How can a small helical protein cover a surface that mixes greasy groups with charged ones? The site on this target, a TusA family sulfurtransferase, sets a proline-rich loop beside helices bearing leucine, tryptophan, aspartate, lysine and arginine. A partner must shield the nonpolar parts from water while leaving the charges solvated or paired.

Target sequence: MATPEELSQLTPEKKVDARGTPCPGPLLEVKRAITSLSIGGVMELLSADESTNKDVPRWAKKMGHEYLGVVEEAGYWRIFVKRGK

Starting minibinder, 71 residues: SNNLSPEGRSPRAKVLIKEIMAKIRKLSREIRGIADPGAKGMSAKAAKAFRKELEKQSLAELEDMIRTLNQ

Folding the sequences together gives this model.
């Protein structure tokens, strides 16, 4: 896992703000956006829904992607996923 | 277009919302079952909130979402 400092220095190919969406909306935004990344490309997801922190890593692993980590903010999370295939 | 005013939804949109809800409940159960086979999927509260969000989506957005879920 990358540290919050390392994650904050990344320039994601895509940044998706899903903070207005209840579970599992943030996961669906990842699922929709990730096919538009280059393989090896990174996306950043913003979610205010706590279950996203477990659902996205599990989904990413199942699909052959890489969960890089999360940066906790005040009232939301910045979740980073790298496209694996 | 099958998008309607807030007073009513087209029959196609209603069908899509029902299908989307069924698929996201299934997806939630599958993902959470990876770590905990006894885990419950989506709570009733989360399902109600998500359905409320779907009611705001256009027909095109609903169709894109079902495509995403079908992958």

All structures and binding changes here are computed predictions, not measurements. Each round makes substitutions in the running best binder, initially the starting design.

## Round 1

Q: Is Ile31 to Val predicted to enhance binding?

A: No, predicted binding is essentially unaltered, and Ile31 stays. In the binder's first helix, either side chain rests against target Asp55, Arg58 and Trp59, so isoleucine's extra carbon appears dispensable.

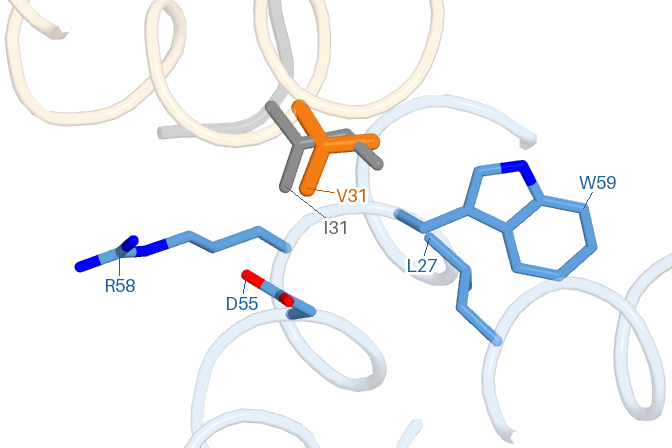
Ile31 to Val, with the old side chain gray, the new one orange, and target Leu27, Asp55, Arg58 and Trp59 blue. Only one of the repeated predictions is pictured each time, with dashes for its possible hydrogen bonds; the text follows the consensus of the predictions, so the two can differ.

## Round 2

Q: Is the modelled effect of Leu27 to Glu with Glu53 to Pro on affinity enhancing, neutral or detrimental?

A: Detrimental. Binder Leu27 originally meets target Leu27, and binder Glu53 meets target Pro22. The variant cannot be placed reliably; a buried charge or a proline disrupting the second helix could be responsible.

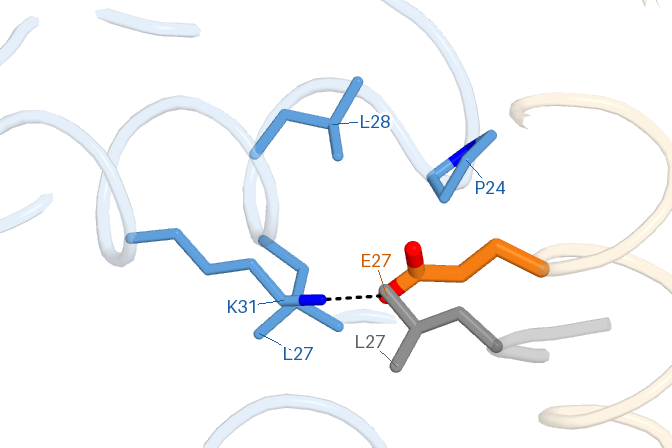
Binder Leu27 to Glu beside target Pro24, Leu27, Leu28 and Lys31.

## Round 3

Q: Would you expect Thr68 to Asp with Leu69 to Asp to destabilise the complex?

A: Yes, the predicted destabilisation is large. In the binder's third helix, Thr68 lies against target Lys31 and Arg32, and Leu69 against target Leu28. No dependable pose emerges for the variant. Despite the nearby positive charges, aspartates probably cannot replace that packing.

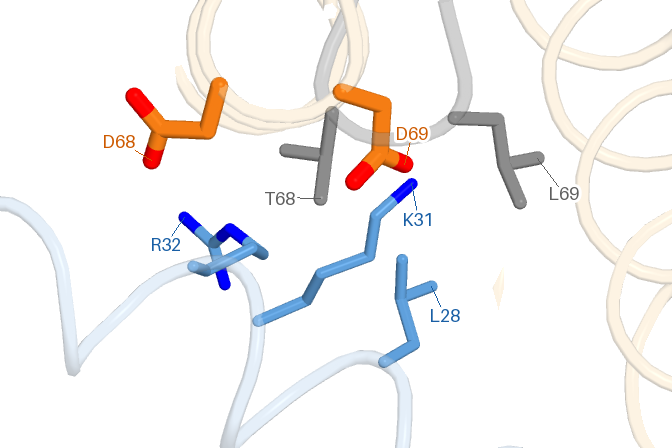
Thr68 to Asp and Leu69 to Asp near target Leu28, Lys31 and Arg32.

## Round 4

Q: Does computed binding rise after Gly8 to Glu with Ile31 to Val?

A: No, it stays flat in the prediction, and neither is kept. Binder loop position 8 makes no lasting target contact with either residue, while Val31 again preserves isoleucine's partners.

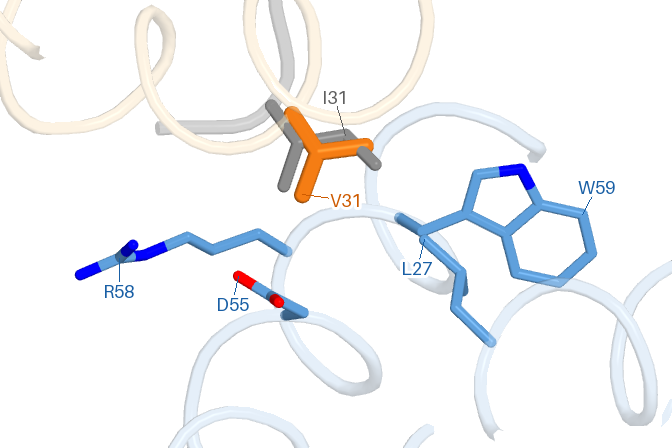
Ile31 to Val among target Leu27, Asp55, Arg58 and Trp59.

## Round 5

Q: Could you check whether Phe50 to His gives the target a stronger partner than the running best?

A: It gives a weaker predicted partner. From the binder's second helix, Phe50 covers target Pro22, Pro24 and Gly25, whereas histidine only grazes this loop. Its smaller, more polar ring probably suits the nonpolar prolines less well.

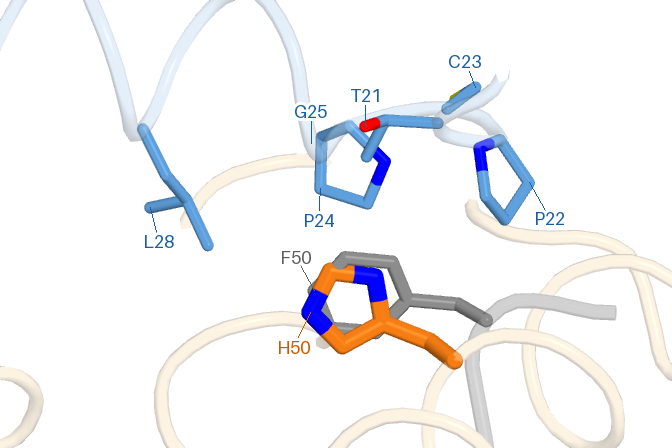
Phe50 to His beside target Pro22, Cys23, Pro24 and Gly25.

## Round 6

Q: Does Ala49 to Val with Phe50 to Leu enhance binding?

A: No, it reduces predicted binding. Binder Val49 keeps alanine's contact with target Pro22, but Leu50 merely brushes target Pro24, and binder Glu30 loses its salt bridge to target Lys62. Leucine may lack the necessary reach, though neither substitution is tested alone.

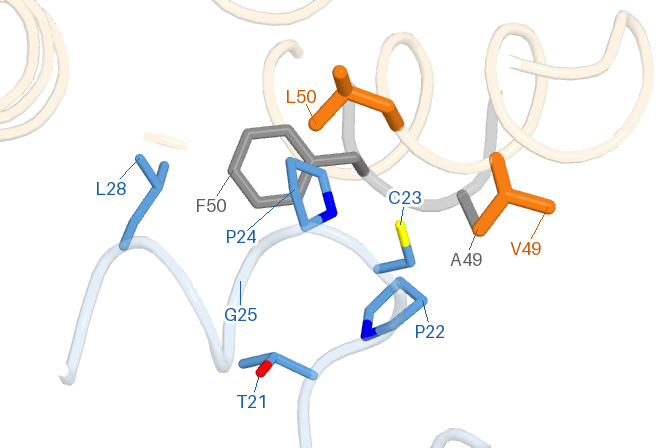
Ala49 to Val and Phe50 to Leu near target Pro22, Pro24 and Gly25.

## Round 7

Q: How would you classify Leu69 to Phe: enhancing, neutral or detrimental?

A: Detrimental to computed affinity. Binder Leu69 nestles against target Leu28, and the variant's placement is uncertain. Since phenylalanine is also hydrophobic, shape probably matters here too.

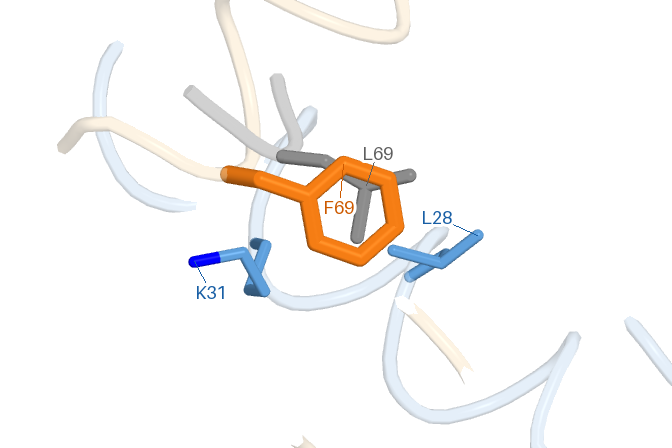
Leu69 to Phe beside target Leu28 and Lys31.

## Round 8

Q: Would you expect Ile31 to Phe to destabilise the complex?

A: Yes, the complex is predicted to be far less stable. Isoleucine fits against target Asp55, Arg58 and Trp59, but phenylalanine yields no trustworthy arrangement. Valine's acceptance suggests a space that takes compact side chains and is too tight for a ring.

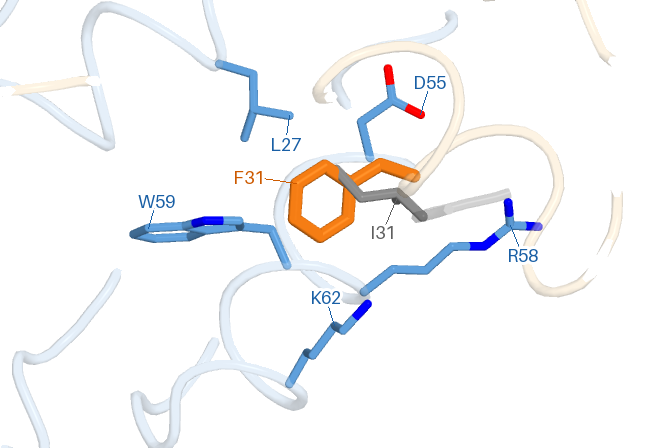
Ile31 to Phe among target Asp55, Arg58, Trp59 and Lys62.

## Round 9

Q: Does binding rise after Ile24 to Trp with Ile31 to Tyr?

A: No, modelled binding falls sharply. Ile24, in the binder's first helix, normally contacts target Pro24 and Leu28, while Ile31 sits by target Trp59. Either larger ring could crowd the interface, but without a reliable pose this remains an inference.

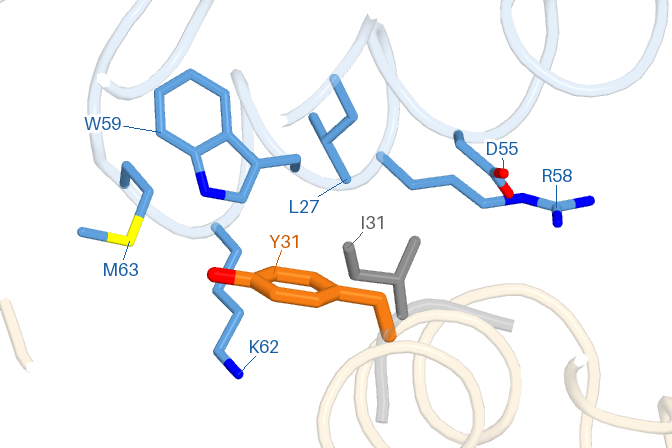
Ile31 to Tyr, with the variant laid onto the earlier design's pose, near target Asp55, Arg58 and Trp59.

## Round 10

Q: Does Asp64 to Glu give the target a stronger partner than the running best?

A: No, an equivalent one in the prediction, so Asp64 stays. Its salt bridge from the binder's third helix to target Arg32 dwindles to a glancing contact with the longer glutamate, suggesting that this exact pairing is not essential.

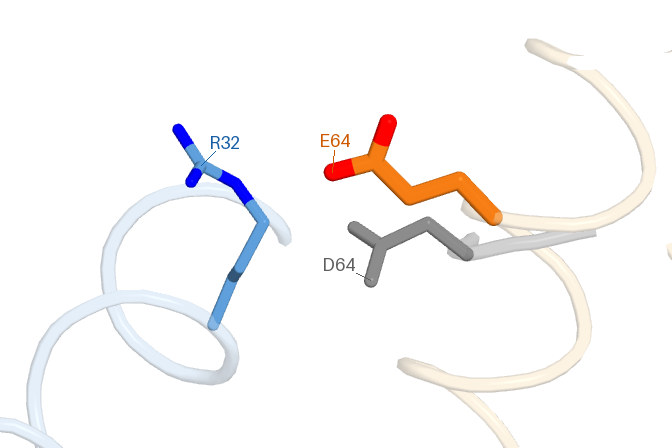
Asp64 to Glu beside target Arg32.

## Round 11

Q: Does the Phe50 to Met variant enhance binding?

A: No, computed binding is about the same, and Phe50 stays. Methionine still covers target Pro22 and Pro24, though not Gly25. Its long, flexible, nonpolar chain can apparently stand in for the ring.

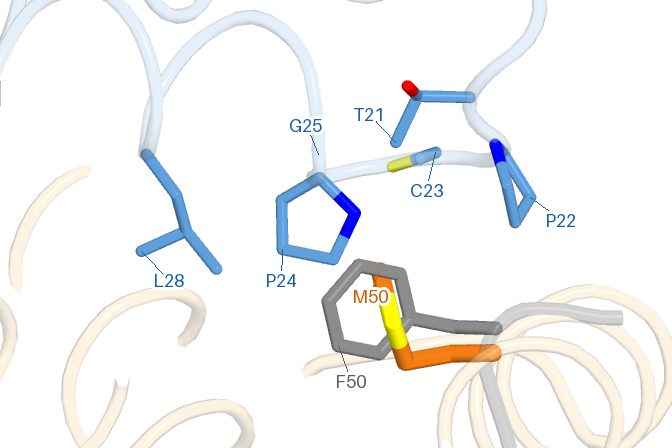
Phe50 to Met near target Pro22, Pro24 and Gly25.

## Round 12

Q: Is Glu53 to Phe enhancing, neutral or detrimental for affinity?

A: Enhancing, by prediction, and Phe53 joins the running best. Glutamate contacts target Pro22; phenylalanine also reaches target Thr21, although binder Ala49 loses touch with that proline. An aromatic face plausibly suits this uncharged stretch of loop better than a carboxylate does.

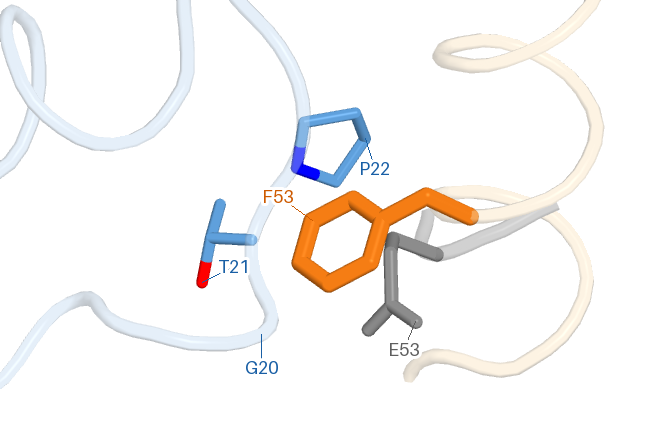
Glu53 to Phe beside target Gly20, Thr21 and Pro22.

## Round 13

Q: Would you expect Ile31 to Tyr with Phe50 to Ser to destabilise the complex?

A: Yes, it is predicted to be less stable. The pose shifts: binder Tyr31 leaves target Arg58 and Trp59 and hydrogen-bonds to target Asp55, while Ser50 trades loop packing for a hydrogen bond to the backbone of target Cys23.

Binder Glu30 and Arg32 lose their salt bridges to target Lys62 and Asp55, and the Leu27 residues of binder and target separate. The new hydrogen bonds apparently do not repay these losses.

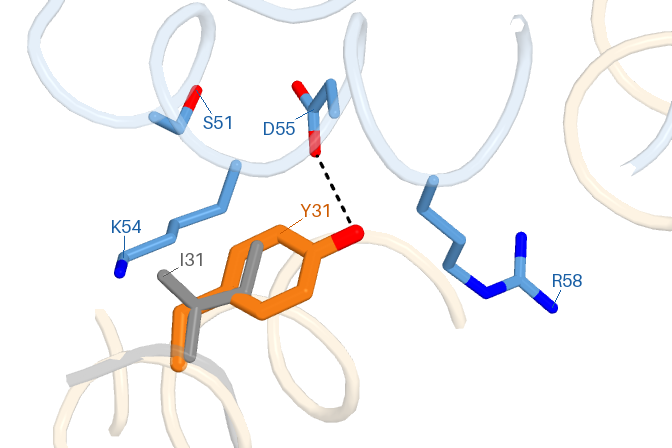
Ile31 to Tyr, with the old binder laid onto the new pose, near target Ser51, Lys54, Asp55 and Arg58.

## Round 14

Q: Does binding rise after Ile20 to Val with Ile31 to Val?

A: Yes, predicted binding rises, and both are carried forward. Position 20, in the binder's first helix, has no persistent target contact before or after, and Val31 keeps isoleucine's partners. Binder Ile24 and Thr68 gain contact with target Leu28, perhaps through subtle repacking. Val31 was neutral earlier, but in a design lacking Phe53, so neither valine can take sole credit.

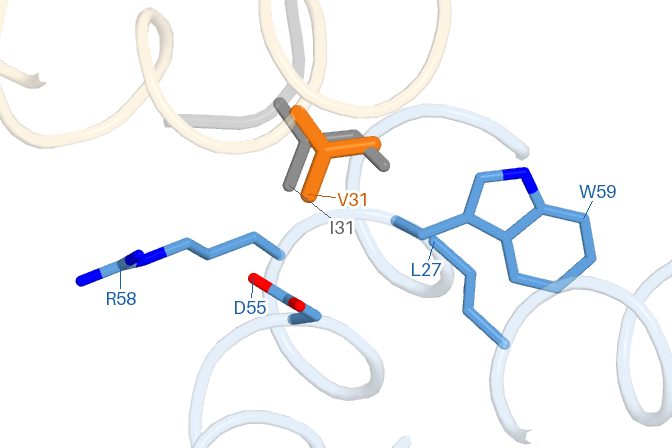
Ile31 to Val beside target Leu27, Asp55, Arg58 and Trp59.

## Round 15

Q: Could you check whether Ser28 to Met gives the target a stronger partner?

A: It gives a stronger predicted partner, which becomes the running best. Serine, in the binder's first helix, makes no steady contact, whereas methionine reaches target Pro24, Leu27 and Asp55. Filling this space seems to outweigh the contacts lost by binder loop residues Ile34, Ala35 and Met42.

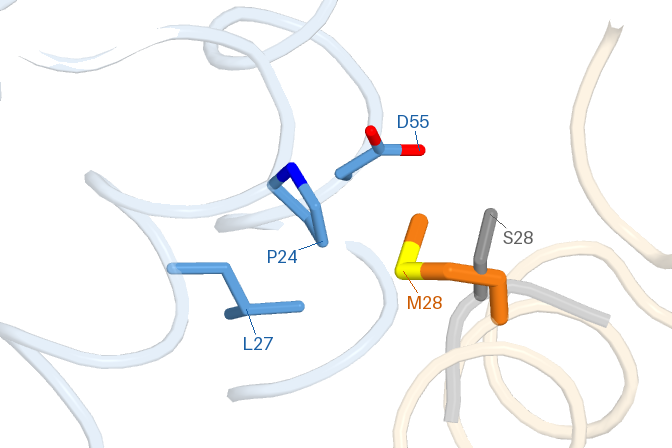
Ser28 to Met among target Pro24, Leu27 and Asp55.

## Round 16

Q: Does Met28 to His enhance binding?

A: No, it reduces modelled binding, so Met28 stays. Histidine gives up methionine's packing and only skims target Cys23 and Pro24. The rigid, polar ring probably fills the space poorly, and a restored salt bridge from binder Glu30 to target Lys62 does not compensate.

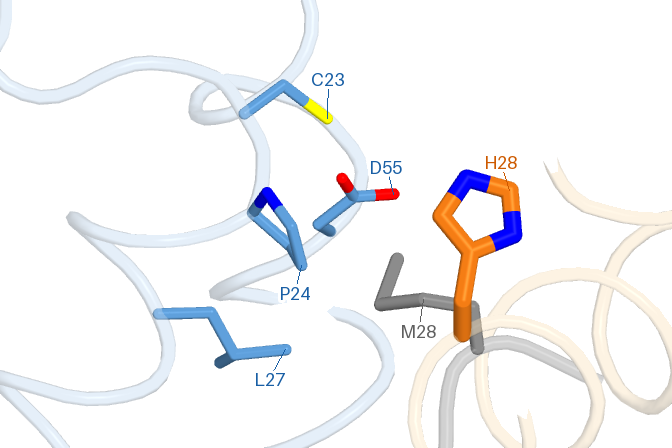
Met28 to His near target Cys23, Pro24, Leu27 and Asp55.

## What the target wants

The best design overall carries Ile20 to Val, Ser28 to Met, Ile31 to Val and Glu53 to Phe. It is predicted to bind far better than the start, with a confidently modelled interface.

Final sequence: SNNLSPEGRSPRAKVLIKEVMAKIRKLMREVRGIADPGAKGMSAKAAKAFRKFLEKQSLAELEDMIRTLNQ

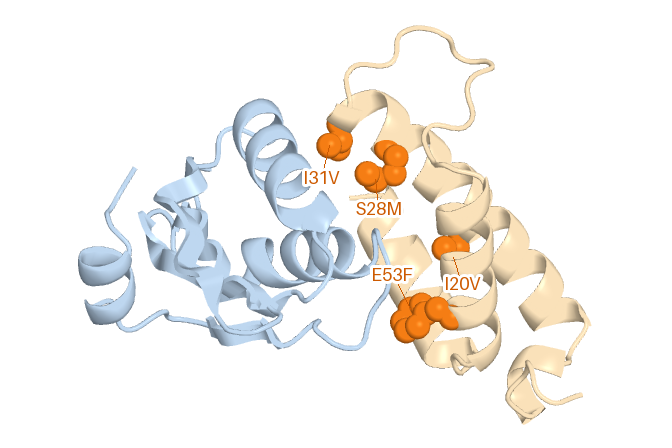
The whole final complex, with the target pale blue, the binder pale orange, and side chains that differ from the start as orange spheres.

The predictions favor broad nonpolar cover for the target's proline loop, from phenylalanine or methionine at binder position 50 and phenylalanine at 53. On the binder's first helix, they favor flexible methionine at 28 and compact valine or isoleucine at 31. Binder Ile24, Leu27 and Leu69 supply aliphatic packing against the target's leucines.

Around this core, binder Arg32 pairs with target Asp55, and binder Asp64 with target Arg32. Binder Thr68 rests against target Lys31 and Arg32, and binder Gln71 adds a backbone hydrogen bond with that lysine.

The predictions argue against aromatic rings at binder positions 31 and 69 and histidine at 28 or 50. Judging only from paired substitutions, they also discourage putting acids in place of the binder's interface leucines, or trading nonpolar packing for hydrogen bonds.